# Designing an antibody Fv against a halobacterial DUF2188 protein

The surface this antibody covers is an exposed strand of a DUF2188 domain-containing protein from Halobacteria, along with the loop that follows it and parts of the neighboring helices. All structures and binding effects described here are predicted by computer, and none has been measured.

Target sequence: MSEEIRCWLVEREYDDKGLVTLTYATPDGESVYRRELAASAASGVTAAKELTPDKLEGVADEETRDRYATEADRTASNYDPDEPI

Starting design: VH: EVQLVESGGALVQPGRSLRLSCAASGFTFSDHAMHWVRQAPGKGLEWVSGIYGDGSSLGYADSVKGRFTISRDNAKNSLYLQVNSLRAEDTALYYCVKFDIRISIFRGIVYREDYWGQGTLVTVSS VL: DIVMTQFPLSLPVTPGEPASISCRSSQSLDLFKGYYLVDWYLQKPGQSPQLLIYLVSNRASGVPDRFSGSGSGTDFTLKISRVEAEDVGVYYCMQSLSLYTFGQGTRLEIK

In silico complex, binder last:
Amino acid sequence: MSEEIRCWLVEREYDDKGLVTLTYATPDGESVYRRELAASAASGVTAAKELTPDKLEGVADEETRDRYATEADRTASNYDPDEPI
Amino acid sequence: EVQLVESGGALVQPGRSLRLSCAASGFTFSDHAMHWVRQAPGKGLEWVSGIYGDGSSLGYADSVKGRFTISRDNAKNSLYLQVNSLRAEDTALYYCVKFDIRISIFRGIVYREDYWGQGTLVTVSS
Amino acid sequence: DIVMTQFPLSLPVTPGEPASISCRSSQSLDLFKGYYLVDWYLQKPGQSPQLLIYLVSNRASGVPDRFSGSGSGTDFTLKISRVEAEDVGVYYCMQSLSLYTFGQGTRLEIK
């Protein structure tokens, strides 16, 4: 049985495709979960998600992994896991 | 440079149909949502419909739902609006619009630009 | 559908005086905490609409700093600190959170 890993919000984007993209990363920035939402459904997004490893994808680019680790640490420092952001 | 050119507007009788077209250039058309906005003579702006880059419908204004169909042909860089069962209140200048927006909260990016065509006039008159 | 209600619908102003236009939505317009999908347009006589203010308070390219926007939740305001003759036209707010809806327009006139 896979144990859950707490992942923190590291990207929130909205663009010309008309969708919100959310990226949650493991604290080390090595793995991510990405999600797309309609703009009207994007409010109330929380700072963290508890995810099993099978839902995560590896981050190939070292610069991106470092950025996500930094942003995950920042999100974790500023918000409780269930806090809307 | 982004260019949007509408065509297909005409003088027609009530109950008839038209197909409006918008030729797009200067950007990767399939990557962007596209929209129709209309303005009746002497009246305000009304969003009519939008369509996502993949061709799925973004939606329709209640005033046109069931009568108008938005579509696109990404191979031809073209946006369409099929306007059926036309009524006098559909008389308007119809704009093709690209609402560019990019927000990336964690990277501090906030970008917004409009691109509007010059419009194509639909007149519905007996 | 989200309704955008503007007030006032007609706004006569003496040149050099401030002007304020309000827009109220039928529901909250936040996309992200602190980010609201509300834009303001100006349509000058005989012209196509032009983007004036986006995301509540950001001035579009080339827009003078006498224009400013503010608001949150359901209540948004466009302000002109000192009205000039070139500011004549119809002002629209627009929401883009759920579909797209324009307000009715506010006609600004010099009196």

Numbering runs sequentially along each chain. Binder residues are marked VH or VL, and unmarked residues belong to the target. Each trial is compared with the working design, the best one so far.

## Trial 1: VH R102L/VL L97I

VH Arg102 in CDR-H3 grazes Tyr14 and Asp15, while VL Leu97 in CDR-L3 rests against Ala39 and Ser40. What is the predicted binding outcome of these substitutions?

No meaningful shift, so neither is kept. VH Leu102 stays marginal, and VL Ile97 retains Ala39 but loses Ser40, a contact that seems to matter little.

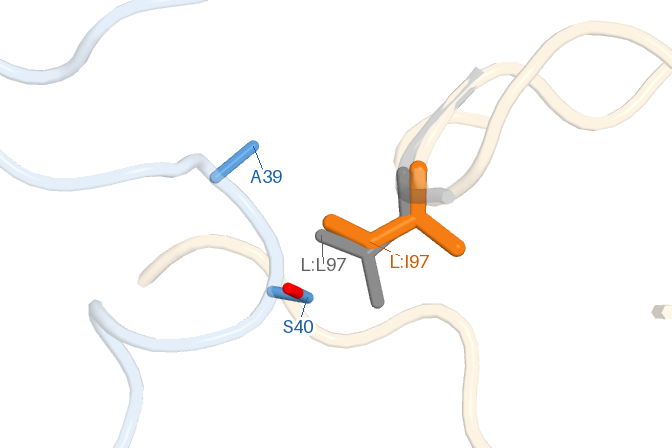
VL L97I is shown near Ala39 and Ser40, with the old side chain gray, the new one orange and target residues blue. Here and below, any dashes link polar atoms that lie close in one sampled model; a bond that most other predictions lack is treated as absent in the text.

## Trial 2: VH I101V/VL L31G

VH Ile101 packs against Tyr14 and Asp15 and pairs its backbone with Asp16. VL Leu31 in CDR-L1 touches Tyr14 and Ala39. Can this pair be regarded as beneficial for predicted engagement?

No, it is detrimental and is dropped. VH Val101 preserves the old contacts, but VL Gly31 leaves Tyr14 and only brushes Ala39. Lost nonpolar packing is a plausible cause, though this trial alone cannot separate the substitutions.

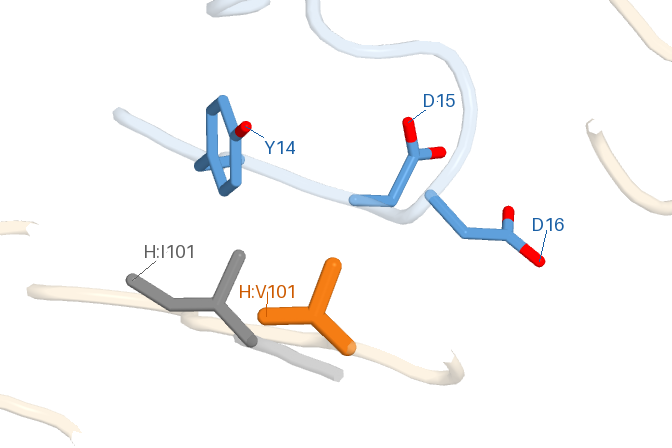
VH I101V is shown with Tyr14, Asp15 and Asp16.

## Trial 3: VH I101Y

VH Ile101 lies against Tyr14 and Asp15, where the strand enters the loop. Which is predicted to bind more strongly, this variant or the working design?

The working design, which stays. VH Tyr101 keeps the packing and even adds a hydrogen bond with Asp16, so the contacts do not explain the loss. Perhaps the ring fits less comfortably than a compact, branched side chain.

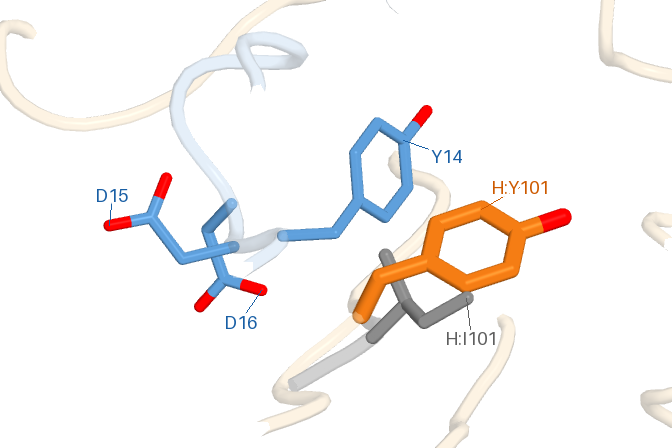
VH I101Y is shown with Tyr14, Asp15 and Asp16.

## Trial 4: VH I103R

VH Ile103 both packs against Tyr14 and hydrogen-bonds to it backbone to backbone. Is the variant modelled as a stronger binder or a weaker one?

A far weaker one, and it is discarded. No reliable bound arrangement emerges. Isoleucine probably supplies a nonpolar surface for the tyrosine ring that flexible, charged arginine cannot match.

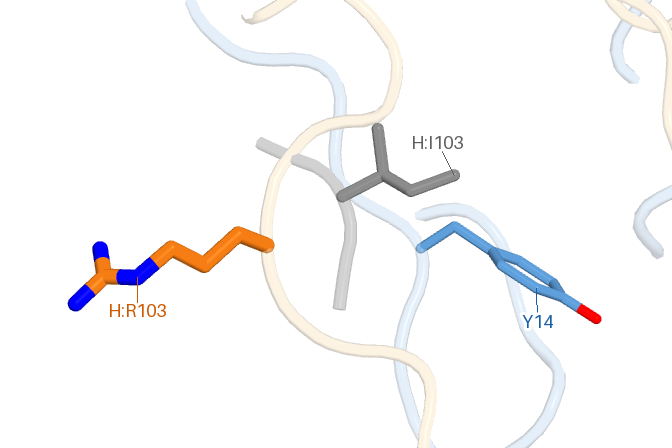
VH I103R is shown beside Tyr14, with the variant overlaid on the earlier design's pose.

## Trial 5: VH F106Y/VL F32S

VH Phe106 contacts Leu9 through Arg12 and Glu71, and VL Phe32 covers Arg12, Tyr14 and Val20. True or false: these substitutions weaken predicted binding.

True, so both are set aside. VH Tyr106 loses Leu9 and Arg12. VL Ser32 hydrogen-bonds to Arg12 but gives up Tyr14 and Val20. The new polar bond may not repay the lost packing, and either substitution could be responsible.

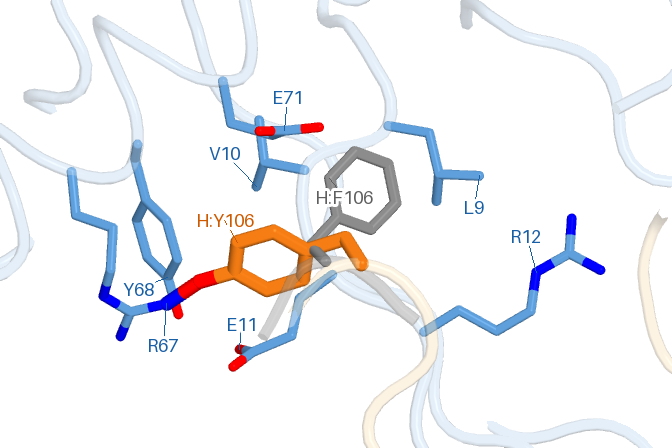
VH F106Y is shown with Leu9 through Arg12, Arg67, Tyr68 and Glu71.

## Trial 6: VH I101V

VH Ile101, which touches Tyr14 and Asp15, is now shortened on its own. Is that bad news for predicted binding?

No, neither good nor bad, and isoleucine stays. VH Val101 keeps its backbone bond to Asp16 and packs along Tyr14 to Asp16. This points to VL L31G as the likely cause of the loss in trial 2.

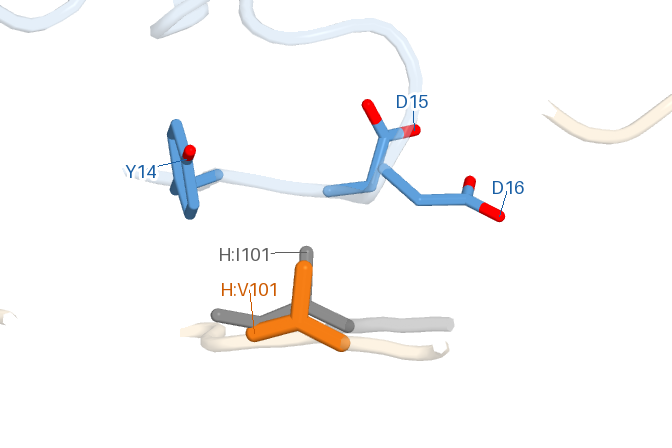
VH I101V is shown with Tyr14, Asp15 and Asp16.

## Trial 7: VH D31G

VH Asp31 in CDR-H1 makes only glancing contact with Lys17. What does the substitution do to computed binding?

Nothing appreciable, and it is not adopted. VH Gly31 has no lasting target contact, and the aspartate probably contributes little despite the opposite charge nearby.

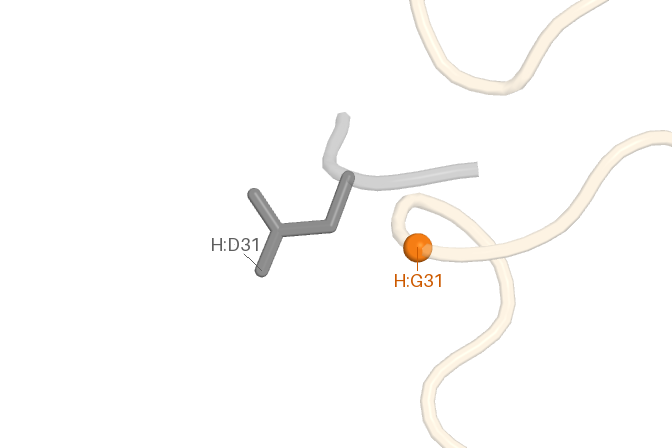
VH D31G is shown with no target residue close enough to draw.

## Trial 8: VL L31S

VL Leu31 bridges Tyr14 on the strand and Ala39 on a helix. Can serine here be considered beneficial for predicted engagement?

No, it is severely detrimental and is rejected. The variant has no dependable pose. Together with the glycine result, this suggests that the spot needs a sizable hydrophobic side chain.

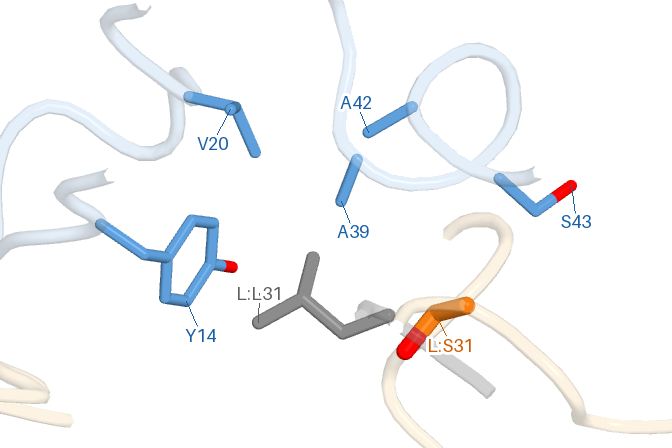
VL L31S is overlaid on the earlier design's pose, with Tyr14, Val20, Ala39, Ala42 and Ser43.

## Trial 9: VH I105V/VL D30E

VH Ile105 packs against Arg12 and pairs with its backbone, while VL Asp30 skims Ser43. Which is expected to bind more strongly, the variant or the working design?

The variant appears stronger and becomes the working design. VH Val105 keeps both interactions, and VL Glu30 makes no steady contact. Elsewhere, VL Phe32 gains Glu13, and VL Leu97 leaves Ala39 and Ser40. These shifts do not clearly explain the gain or assign it to either substitution.

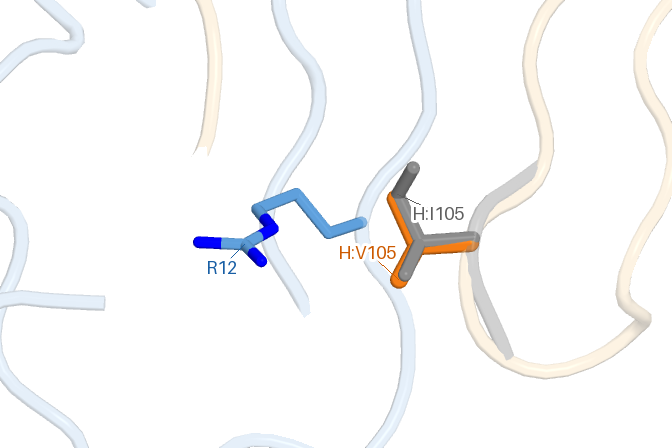
VH I105V is shown beside Arg12.

## Trial 10: VH R102D/I103E

VH Arg102 sits loosely by Tyr14 and Asp15, and VH Ile103 presses on Tyr14. Is the variant a stronger or a weaker binder in the prediction?

Much weaker, so it goes no further. No trustworthy pose is found. The pair removes a nonpolar partner of Tyr14 and brings negative charge toward Glu13 and Asp15, and either effect could hurt.

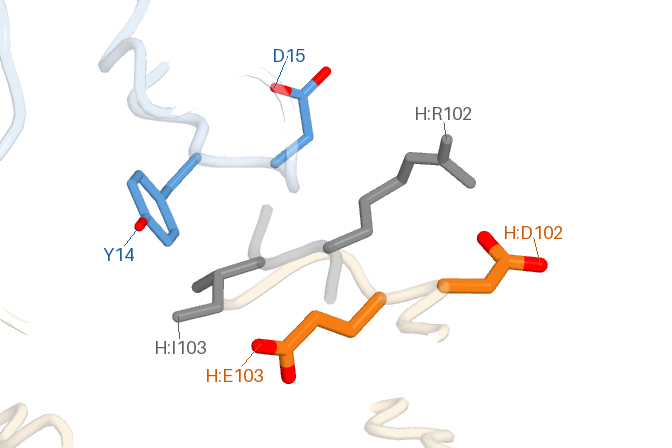
VH R102D/I103E is overlaid on the earlier design's pose, with Tyr14 and Asp15.

## Trial 11: VH I103T/R107Y

VH Ile103 contacts Tyr14, and VH Arg107 forms a salt bridge with Glu13 while lying near the like-charged Arg67. True or false: this pair lowers predicted affinity.

True, by a wide margin, and it is dropped. VH Thr103 still touches Tyr14 and keeps the backbone bond. VH Tyr107 packs against Glu11 and Arg67 and hydrogen-bonds to the latter, but the salt bridge disappears, as do the contacts of VH Ser104 and VL Phe32 with Glu13. Neglecting Glu13, placing a more polar group against Tyr14, or both may account for the loss.

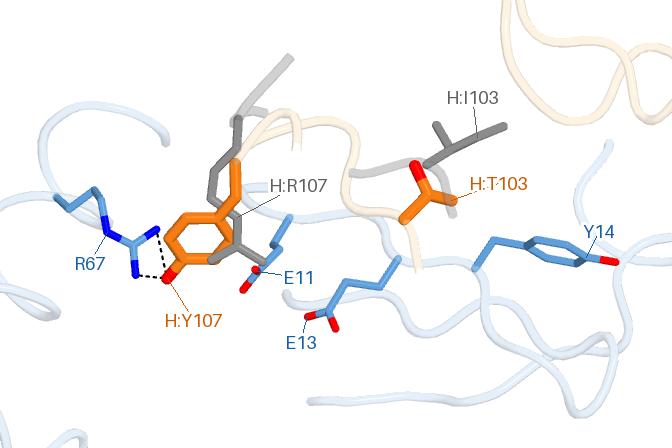
VH I103T/R107Y is shown with Glu11, Glu13, Tyr14 and Arg67.

## Trial 12: VH I101V/I103A

Both isoleucines pack against Tyr14, and VH Ile101 also reaches Asp15 and Asp16. Does shortening them spell bad news for modelled binding?

Yes, very bad news, and the working design stands. The backbone bonds survive, but VH Ala103 no longer packs against Tyr14, and VL Phe32 loses that residue too. Since VH I101V alone is neutral in trial 6, alanine is the likelier cause. Backbone pairing apparently needs side-chain support.

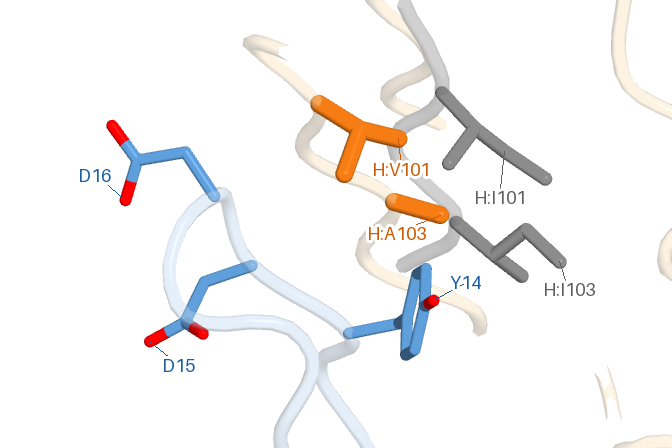
VH I101V/I103A is shown with Tyr14, Asp15 and Asp16.

## Trial 13: VH R102N/VL K33P

VH Arg102 barely reaches Tyr14 and Asp15. In the working design, VL Lys33 forms a salt bridge with Glu83 and touches Ile85. What is the predicted outcome?

An improvement, and both substitutions are carried forward. VH Asn102 remains peripheral, VL Pro33 keeps Ile85 without the salt bridge, and VH Ser104 moves its hydrogen bond from Glu13 to Glu11. Proline may stiffen CDR-L1 in a useful shape, but its effect is not isolated.

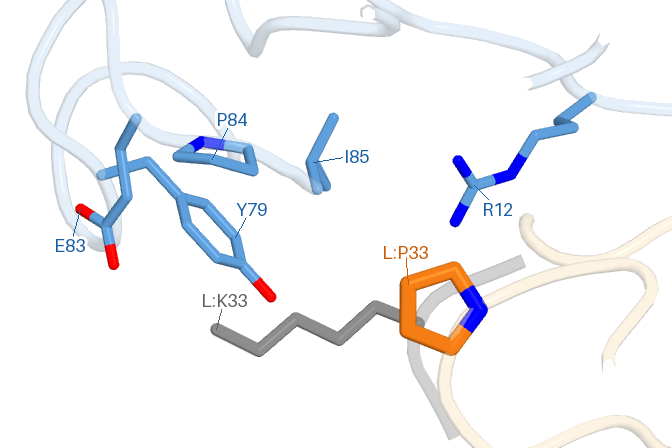
VL K33P is shown with Arg12, Tyr79, Glu83, Pro84 and Ile85.

## Trial 14: VH F106L

VH Phe106 spreads over Leu9 through Arg12 and reaches Glu71. Can leucine be regarded as beneficial for computed engagement?

Yes, and it joins the working design. VH Leu106 packs against Glu11 and the helix residues Arg67, Tyr68 and Glu71. Both it and VH Val105 gain backbone hydrogen bonds with Glu11, while VL Pro33 shifts from Ile85 to Arg12. The smaller side chain probably fits between strand and helix better than a ring, letting the loop settle.

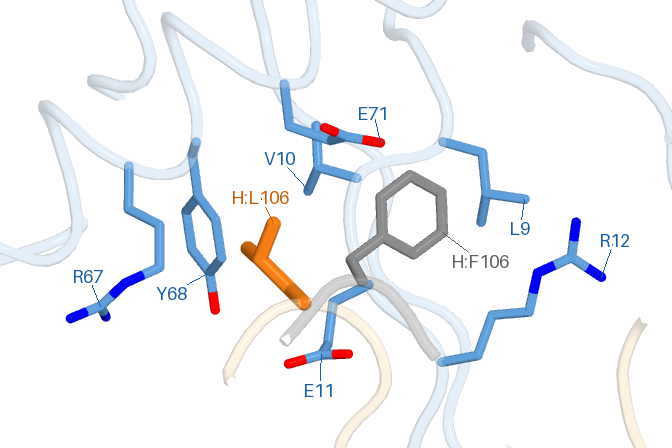
VH F106L is shown with Leu9 through Arg12, Arg67, Tyr68 and Glu71.

## Trial 15: VH Y52R/N102R

VH Tyr52 in CDR-H2 leans on Lys17, and VH Asn102 grazes Tyr14 and Asp15. Which has the stronger predicted binding, the variant or the working design?

Neither; they look equivalent, so nothing changes. VH Arg52 keeps the packing and adds a hydrogen bond to the Lys17 backbone, while VH Arg102 only brushes Tyr14. Both positions seem tolerant, although opposing effects could cancel.

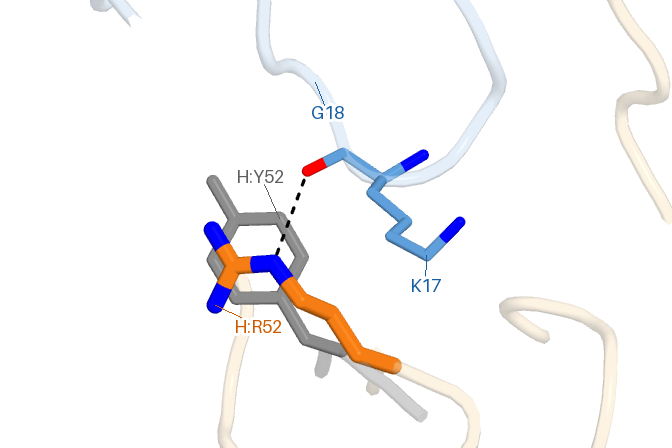
VH Y52R is shown with Lys17 and Gly18.

## What this target wants from a binder

The best design comes from trial 14 and carries VH R102N/I105V/F106L and VL D30E/K33P. It is predicted to bind far better than the start, with a confidently modelled interface.

Final design: VH: EVQLVESGGALVQPGRSLRLSCAASGFTFSDHAMHWVRQAPGKGLEWVSGIYGDGSSLGYADSVKGRFTISRDNAKNSLYLQVNSLRAEDTALYYCVKFDINISVLRGIVYREDYWGQGTLVTVSS VL: DIVMTQFPLSLPVTPGEPASISCRSSQSLELFPGYYLVDWYLQKPGQSPQLLIYLVSNRASGVPDRFSGSGSGTDFTLKISRVEAEDVGVYYCMQSLSLYTFGQGTRLEIK

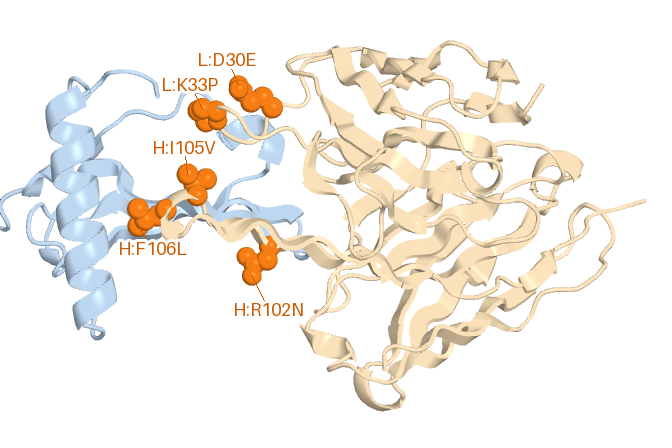
The final complex shows the target in pale blue, the binder in pale orange and side chains that differ from the start as orange spheres.

The predictions favor a CDR-H3 that runs along the exposed strand, pairing VH positions 101, 103 and 105 with the backbones of Asp16, Tyr14 and Arg12. They also favor nonpolar packing around Tyr14, above all from VH Ile103 and VL Leu31, joined by VL Phe32 and VL Leu37. Compact, branched side chains suit VH 101 and 105, and leucine suits VH 106 beside the helix. VH Arg107 pairs with Glu13 and looks worth keeping, though it is never changed alone. VH 31, 52 and 102 and VL 97 appear more forgiving.

The predictions argue against small, polar or charged residues at VH 103, glycine or serine at VL 31, and tyrosine at VH 101. They also caution against giving up nonpolar packing around Tyr14 for an extra hydrogen bond.